Nanobody variants against a SET domain methyltransferase

The target is a SET domain-containing protein-lysine N-methyltransferase from an Alphaproteobacteria bacterium.

Target sequence: MLLVPTQVRPSSIQGLGLFSTAPIAKGTITWTFNPHFDLVFTVAQVEAMPPIQKALLRHHGYLSTALGKFVFCVDDARFWNHSSDCNNGEILLPGEIEASNVALRDIAAGEELTVDYRTFDGKDSDAGASWLTR

Starting nanobody, numbered sequentially along the chain: QVQLVESGGGLVQAGGSLRLSCGASGTSSTIYLMGWYRQASGKQRELVASILNDGSTYYADSVKGRFTISRDNAKNTVYLQMNSLKPEDTAVYYCKAILLADNRVYDYWGQGTQVTVSS

The predicted pose of the binder on its target:
């Protein structure tokens, strides 16, 4: 679930991207997992999905290692792009099972929000698909 | 690189007190999160207490009201005041620090300090 005001725009990185509409201070939690807001699917549920729904989940969702389940962000967080020069990082806050996103520096209004997917921890899934793993 | 040095562990009788300290060196930046974990023999490491650079605190339920975490941002040092100690508080206590870098979150751990509470 997004915790900061954003909009979706064409990205210079790829496709659509997630852009801040307000200044964000370093150390702000910009995204957190909310089990009452974000959708969660078991491996069995994903395997039972029609191909169209699996393709949507593969495009916008991720496999959570901590939950052992697939997560689909129902808000615009699903448009978060990768960059090696990212402005957000993954942090496991006290008492959390699923990691949150934290601003690594001050972020201007209108700046694209990015994360480095290569810093995500994950195990390979035997589902036979290349999933973004977090 | 950041190095964490713990001190203040030792042997104490039940009902006694100890104060743990952990200093961070190797950075001029304020550490984002500092905290304490503990590991009893044959158990998993568990979070005890943590404190953010803004002073926000977290405590495990087992230590609430007995332990107090504090920090000195200028020295990048975290303290754990442990009062009313119980034999079940016996563990190796580890300092943890989280530093926010330009493009990454870094986690650092200390070597640990033994706390033993005798009945």
């Amino acid at each position: 679930m997004l915790l900061v005001p954003t909009q979706v725009r064409p990205s210079s990185i790829q496709g659509l991207g997630l852009f801040s509409t307000a200044p964000i201070a370093k150390g702000t939690i910009t995204w957190t997992f909310n089990p009452h807001f974000d959708l969660v699917f078991t491996v069995a549920q994903v395997e039972a999905m029609p191909p169209i729904q699996k393709a949507l989940l593969r495009h916008h969702g991720y496999l959570s290692t901590a939950l052992g389940k697939f997560v689909f962000c129902v808000d615009d967080a699903r448009f978060w792009n990768h960059s090696s020069d990212c402005n957000n990082g993954e942090i496991l806050l006290p008492g959390e099972i699923e990691a949150s996103n934290v601003a690594l520096r001050d972020i201007a209004a209108g700046e694209e929000l990015t994360v480095d997917y290569r810093t995500f921890d994950g195990k390979d899934s035997d589902a036979g698909a290349s999933w973004l793993t977090r | 690189q950041v190095q964490l040095v713990e001190s203040g562990g030792g042997l104490v009788q039940a009902g006694g007190s100890l104060r743990l300290s952990c200093g961070a060196s190797g950075t001029s930046s304020t550490i984002y999160l500092m905290g304490w974990y503990r590991q009893a023999s044959g158990k998993q490491r568990e979070l005890v207490a943590s404190i953010l650079n803004d002073g926000s605190t977290y405590y495990a339920d087992s230590v609430k009201g007995r332990f107090t975490i504090s920090r000195d941002n200028a020295k990048n040092t975290v303290y754990l005041q442990m009062n009313s100690l119980k034999p079940e508080d016996t563990a190796v206590y580890y300092c943890k620090a989280i530093l926010l870098a330009d493009n990454r979150v870094y986690d650092y751990w200390g070597q640990g300090t033994q706390v033993t509470v005798s009945s």

All structures and binding effects described here are computed predictions, not measurements.

1. L33->F in CDR1 makes the modelled interaction much weaker. The binder's L33 packs against P94 in a target loop, and with phenylalanine there the complex has no reliable pose. A proline ring offers a small nonpolar surface that suits leucine, and a larger, more rigid side chain may be harder to seat against it. The starting design stays in place.

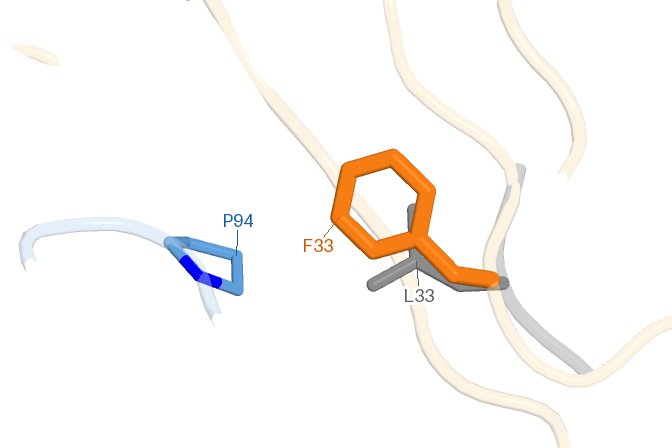
L33->F beside target P94, laid onto the earlier design's pose, with the old side chain in gray, the new one in orange and target residues in blue. These views use one predicted model apiece and draw its polar contacts as dashes; the description keeps to bonds found in a majority of the models.

2. With D102->I in CDR3, predicted affinity falls sharply. The binder's D102 uses its backbone to hydrogen-bond to target R105, while the isoleucine variant cannot be placed with confidence. Isoleucine keeps the same backbone groups, so the harm is presumably indirect: a branched, hydrophobic side chain may favor another loop shape or sit poorly in polar surroundings.

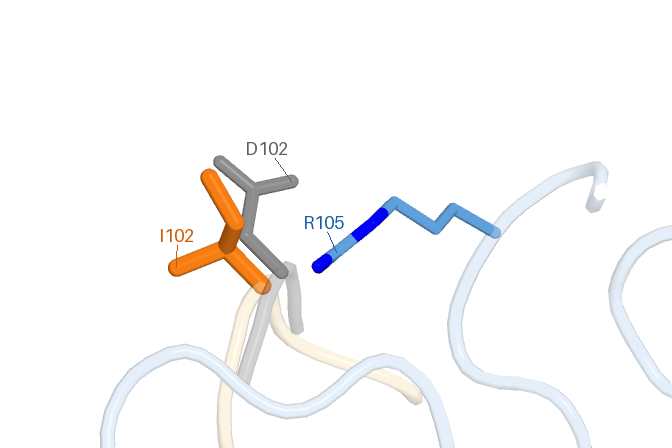
D102->I shown with target R105.

3. The variant combining I98->P, D102->P and V105->A, all in CDR3, scores far below the starting design. Before these replacements, the binder's I98 packs on target I91, its V105 lies against target G89, and its D102 backbone bonds to target R105. Afterward, no dependable binding arrangement emerges. Proline restricts the backbone and removes its amide hydrogen, and alanine offers less packing surface than valine. Any of these could matter, and the variant does not separate them.

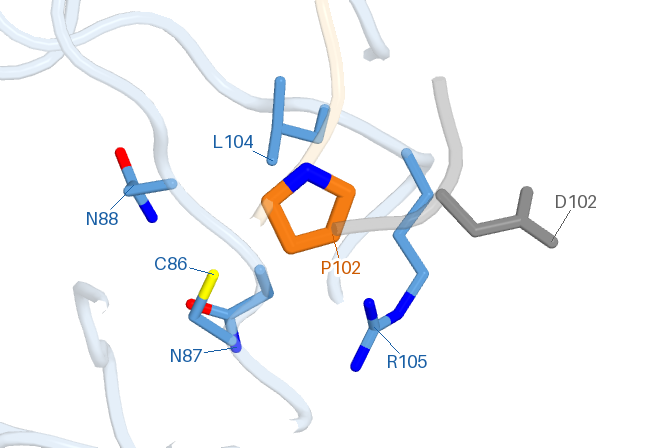
D102->P laid onto the earlier design's pose, with target C86, N87, N88, L104 and R105.

4. The CDR3 replacement L100->Y is predicted to bind far more weakly. The binder's L100 nestles among target K26, V102 and L104, where two aliphatic side chains and the hydrocarbon stem of a lysine can meet it. With tyrosine, the pose becomes uncertain. The likely reading is that this patch suits the shape of leucine better than a long, flat ring with a polar tip.

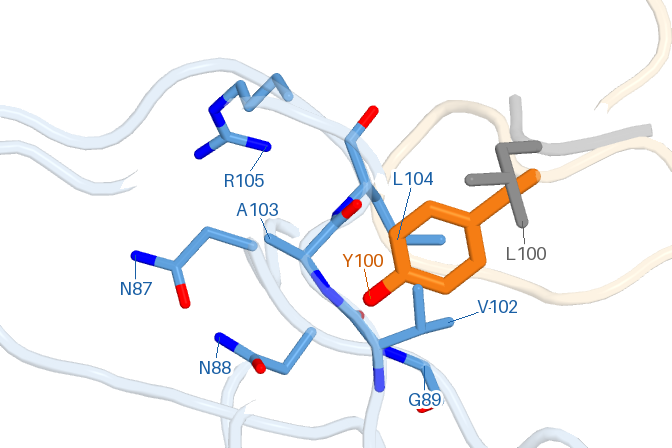
L100->Y laid onto the earlier design's pose, with target N87, N88, G89, V102, A103, L104 and R105.

5. L100->G also lowers predicted affinity by a wide margin. Glycine has no side chain to replace leucine's packing on target K26, V102 and L104, and it makes the loop more flexible. No credible pose remains. Since both a larger and a smaller residue fare badly, the position seems to need a close fit. The starting design is still the best design so far.

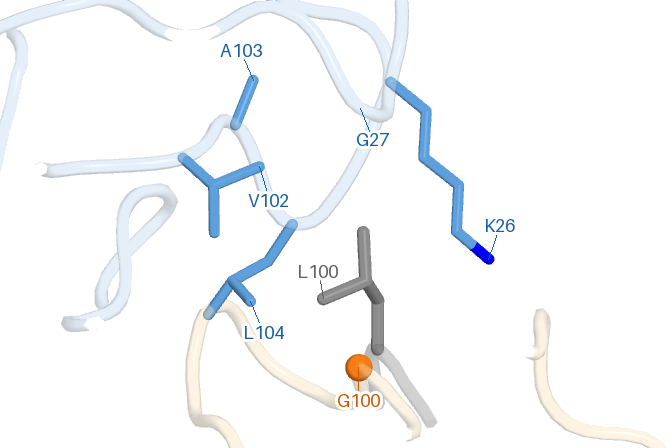
L100->G laid onto the earlier design's pose, with target K26, G27, V102, A103 and L104.

6. With D107->N, near the end of CDR3, the modelled interaction gets stronger. Neither the aspartate nor the asparagine holds a consistent contact with the target, so direct contacts do not explain the gain. The replacement removes a negative charge while keeping nearly the same shape, which might ease the approach to acidic parts of the target or help the loop settle. This variant becomes the best design so far, and N107 is carried forward.

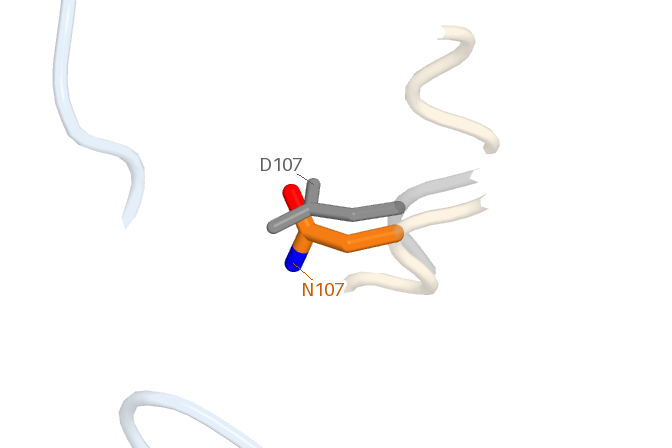
D107->N, with no target residue near enough to be drawn.

7. I98->F scores far below the best design so far. The binder's I98 meets I91 on a target strand, an aliphatic pairing that lets two branched side chains shield each other from water. The phenylalanine variant has no trustworthy pose. Phenylalanine is hydrophobic too, so its extra bulk or its flat shape is the more probable obstacle.

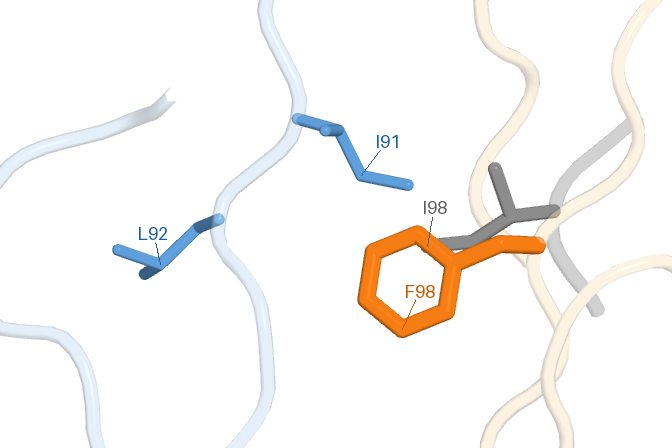
I98->F shown with target I91 and L92.

8. Predicted affinity drops steeply when Y32->K in CDR1, Y58->V in CDR2 and A101->H in CDR3 are made together. The binder's Y32 hydrogen-bonds to the backbone of target G27 and packs on G27 and I91. Its Y58 covers target P94 and G95, and its A101 only grazes target L104. The variant does not settle on a convincing pose. Losing two aromatic surfaces is a plausible cause, but histidine also adds bulk near the target, and no single replacement can be blamed.

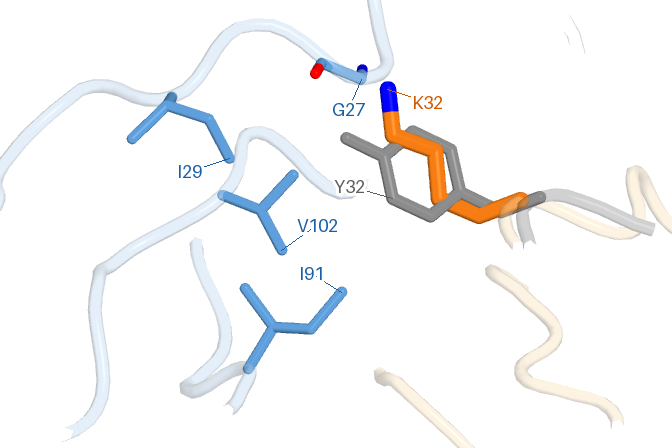
Y32->K laid onto the earlier design's pose, with target G27, I29, I91 and V102.

9. L33->F, now made in the design carrying N107, again weakens the modelled interaction, though less severely than in the first variant. This time the complex holds a pose, and the binder's F33 packs on target P94 just as L33 does. Keeping a contact is therefore not enough to keep its value. The ring probably fits the proline less well than leucine, and L33 is retained.

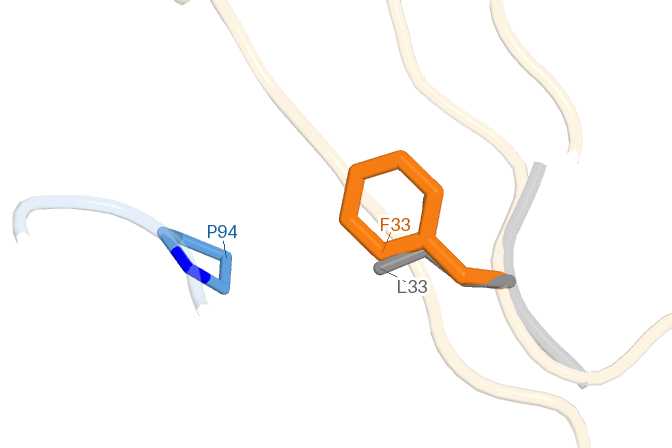
L33->F shown with target P94.

10. The L100->A variant is predicted to bind much more weakly. In the best design so far, the binder's L100 packs on target V102 and L104 and makes a backbone hydrogen bond to target K26. Alanine could in principle keep that bond, yet the complex can no longer be positioned reliably. Because alanine is much less flexible than glycine, the two results together point to the missing leucine side chain as the main loss.

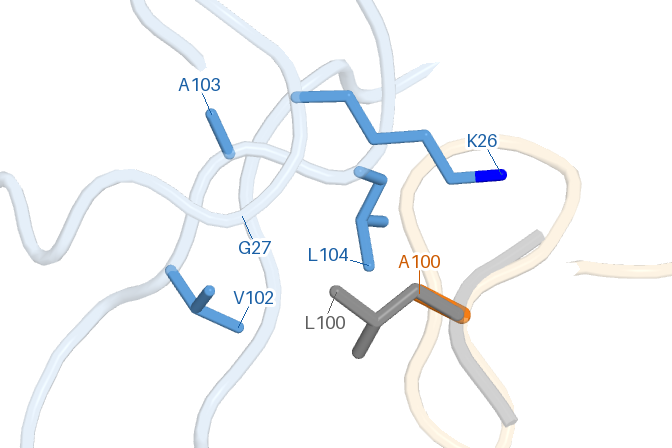
L100->A laid onto the earlier design's pose, with target K26, G27, V102, A103 and L104.

11. Combining Y32->W and L33->A in CDR1 with S50->N in CDR2 brings a large fall in predicted affinity. The binder's W32 keeps the hydrogen bond to the target G27 backbone and the packing on G27 and I91, and it also reaches target I29 and V102. N50 packs on target P94, which S50 only brushes. However, A33 loses leucine's contact with P94, and the nanobody shifts on the target. The added contacts may not make up for that loss, or the tryptophan may displace the binder. Either way, touching more residues does not ensure a better design.

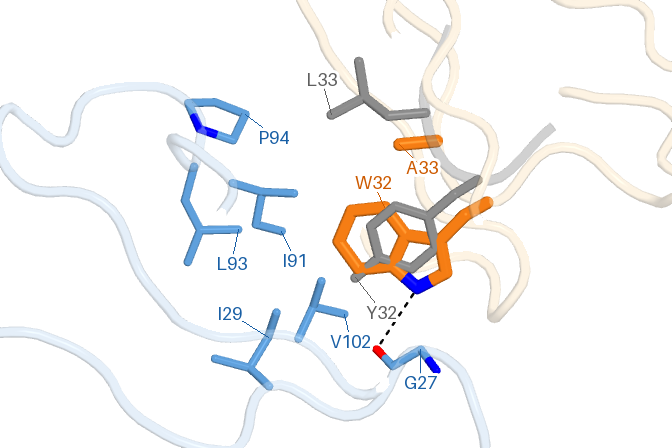
Y32->W and L33->A shown with target G27, I29, I91, L93, P94 and V102.

12. D102->S raises predicted affinity. In the best design so far, the binder's D102 only skims target C86, N87, L104 and R105, whereas S102 makes a backbone hydrogen bond to R105. Nearby, the binder's L100 trades its backbone bond to target K26 for packing on that residue. A small polar side chain may let this part of CDR3 lie more comfortably against the target. Removing the charge is unlikely to be the whole explanation, since isoleucine also removes it and fares badly in the starting design. S102 joins N107 in the best design so far.

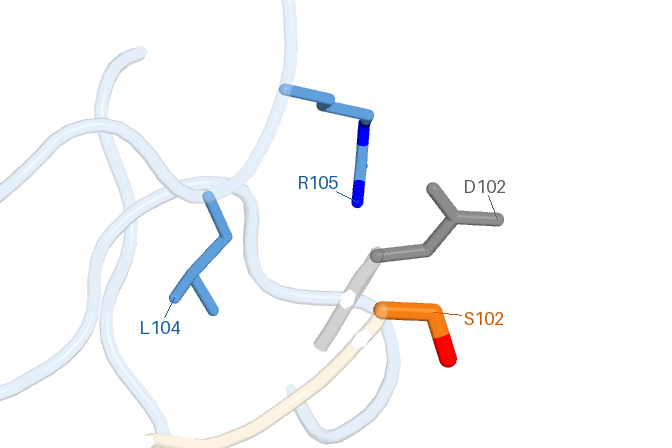
D102->S shown with target L104 and R105.

13. I98->V leaves predicted affinity essentially unchanged. The binder's V98 packs on target I91 as I98 does. Valine is one carbon smaller but also branches at the beta carbon, so the part of the side chain nearest the backbone appears to supply what this contact needs. With no clear gain, the best design so far keeps I98.

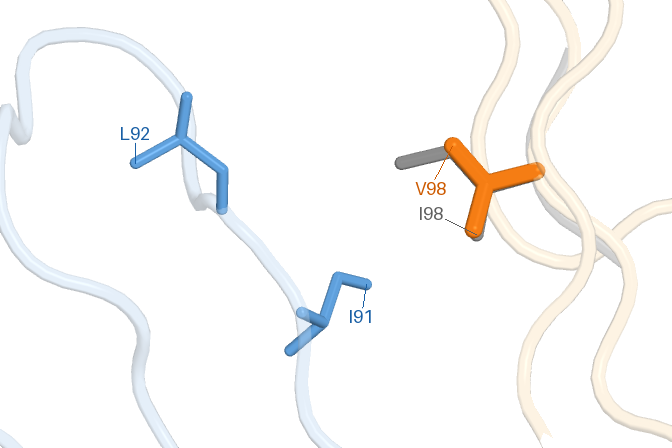
I98->V shown with target I91 and L92.

14. After L52->Y in CDR2, the modelled interaction is far weaker. The binder's L52 has no lasting contact with the target, and the tyrosine variant lacks a well-defined pose, so the contacts offer no explanation. The larger ring might crowd the target loop around P94 or disturb neighboring binder residues, but this is conjecture.

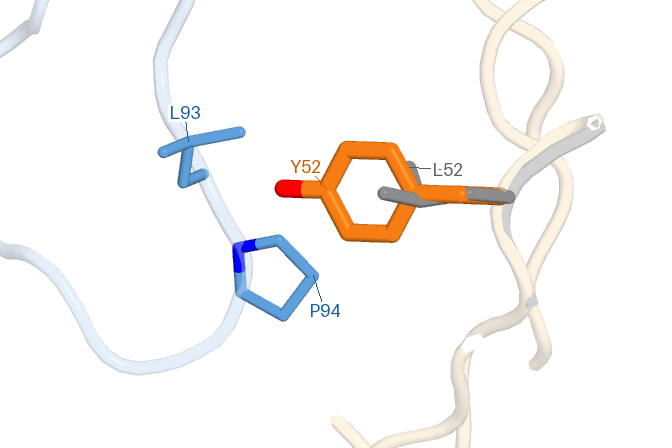
L52->Y laid onto the earlier design's pose, with target L93 and P94.

15. I98->L scores below the best design so far. The binder's L98 still packs on target I91, and its V105 now touches I91 as well, so no lost contact accounts for the decline. Leucine has the same volume as isoleucine but branches one carbon farther out. With valine tolerated and both leucine and phenylalanine disfavored, the position appears to prefer beta branching, perhaps because it supports an extended backbone at the base of CDR3.

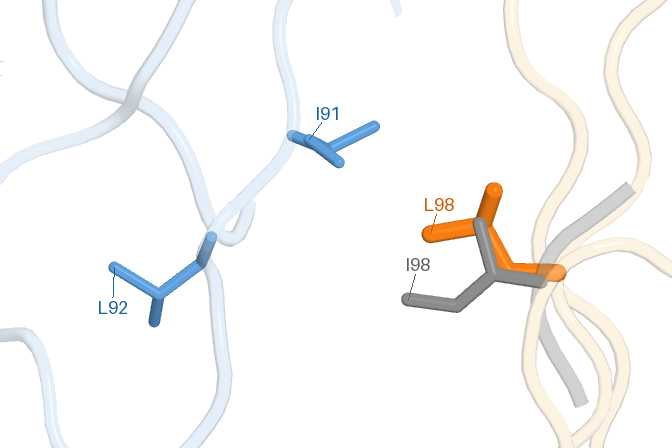
I98->L shown with target I91 and L92.

16. The variant with L33->I in CDR1, S56->R in CDR2 and I98->V in CDR3 is predicted to bind more tightly. The binder's I33 and V98 keep the packing on target P94 and I91, respectively, and R56, like S56, makes no persistent target contact. Elsewhere, the binder's Y32 gains packing on target V102 and its V105 on target I91, suggesting a snugger fit over the target strands. I98->V makes little difference alone, so the gain probably involves one or both of the other replacements, but neither is isolated. All three are carried forward.

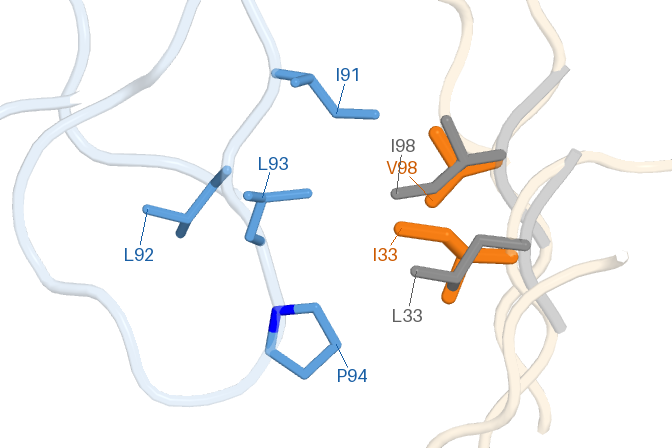
L33->I and I98->V shown with target I91, L92, L93 and P94.

17. Y32->Q, L100->F and N107->L together make the modelled interaction much weaker. In the best design so far, the binder's Y32 bonds to the target G27 backbone and packs on G27, I91 and V102. Its L100 packs on target K26, V102 and L104, and its N107 now rests against target D124. The variant yields no reliable pose. Glutamine gives up an aromatic face, phenylalanine enlarges a position that already responds poorly to tyrosine, and leucine puts a nonpolar group next to an acid. Their separate effects are unknown, and none is kept.

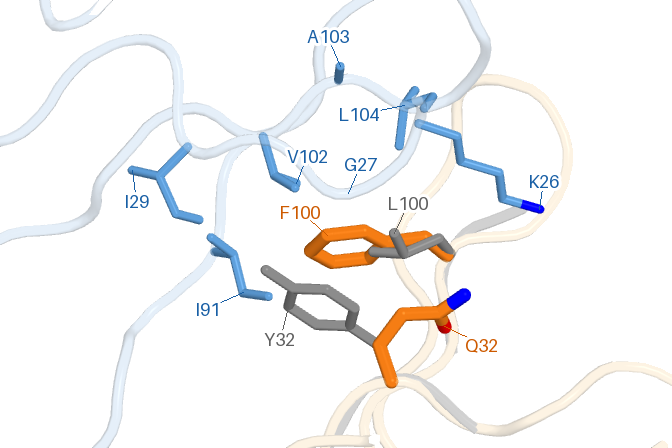
L100->F and Y32->Q laid onto the earlier design's pose, with target K26, G27, I29, I91, V102, A103 and L104.

The best design overall is variant 16, which carries L33->I, S56->R, I98->V, D102->S and D107->N. It scores far above the starting nanobody, and its interface is predicted with confidence.

Final sequence: QVQLVESGGGLVQAGGSLRLSCGASGTSSTIYIMGWYRQASGKQRELVASILNDGRTYYADSVKGRFTISRDNAKNTVYLQMNSLKPEDTAVYYCKAVLLASNRVYNYWGQGTQVTVSS

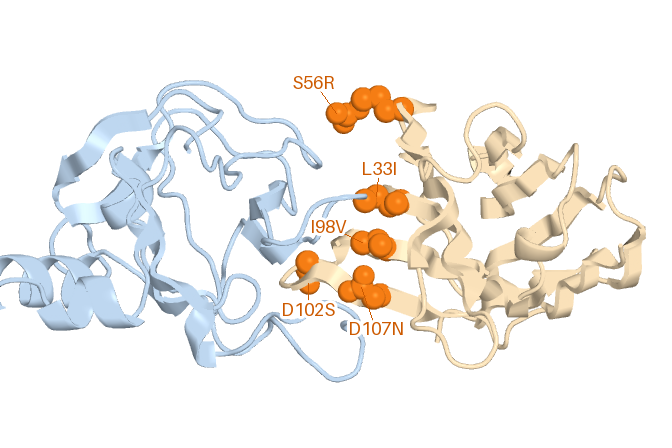
The whole final complex, with the target in pale blue, the binder in pale orange and the side chains that differ from the start as orange spheres.

For this target, the predictions favor closely fitted nonpolar side chains over the strand residues G89, I91 and V102 and the neighboring loops. Binder position 100 is best left as leucine against target K26, V102 and L104, since glycine, alanine and tyrosine each fare much worse. Position 98 prefers valine or isoleucine against target I91, with the binder's V105 packing alongside on G89 and I91. Tyrosine at position 32 supplies both packing and a hydrogen bond to the target G27 backbone. Every variant that replaces it scores far lower, although each contains other replacements too.

At target P94, the favored designs have leucine or isoleucine at binder position 33, joined by the binder's L47, S50 and Y58. On the polar side, they have serine at position 102, although its bond to target R105 is not a steady feature of the final model, and asparagine at position 107. The binder's N107 and Y106 lie against target D124, its K96 forms a salt bridge with target D126, its W109 packs on D126, and its R104 hydrogen-bonds to the target T119 backbone. This acidic stretch may help explain why less negatively charged designs do better, though the K96, R104, Y106 and W109 contacts are untested by replacement.

The predictions argue against aromatic replacements at binder positions 33, 52, 98 and 100, against shrinking L100, and against isoleucine at 102. They favor small adjustments of shape and charge that preserve the existing packing on the target.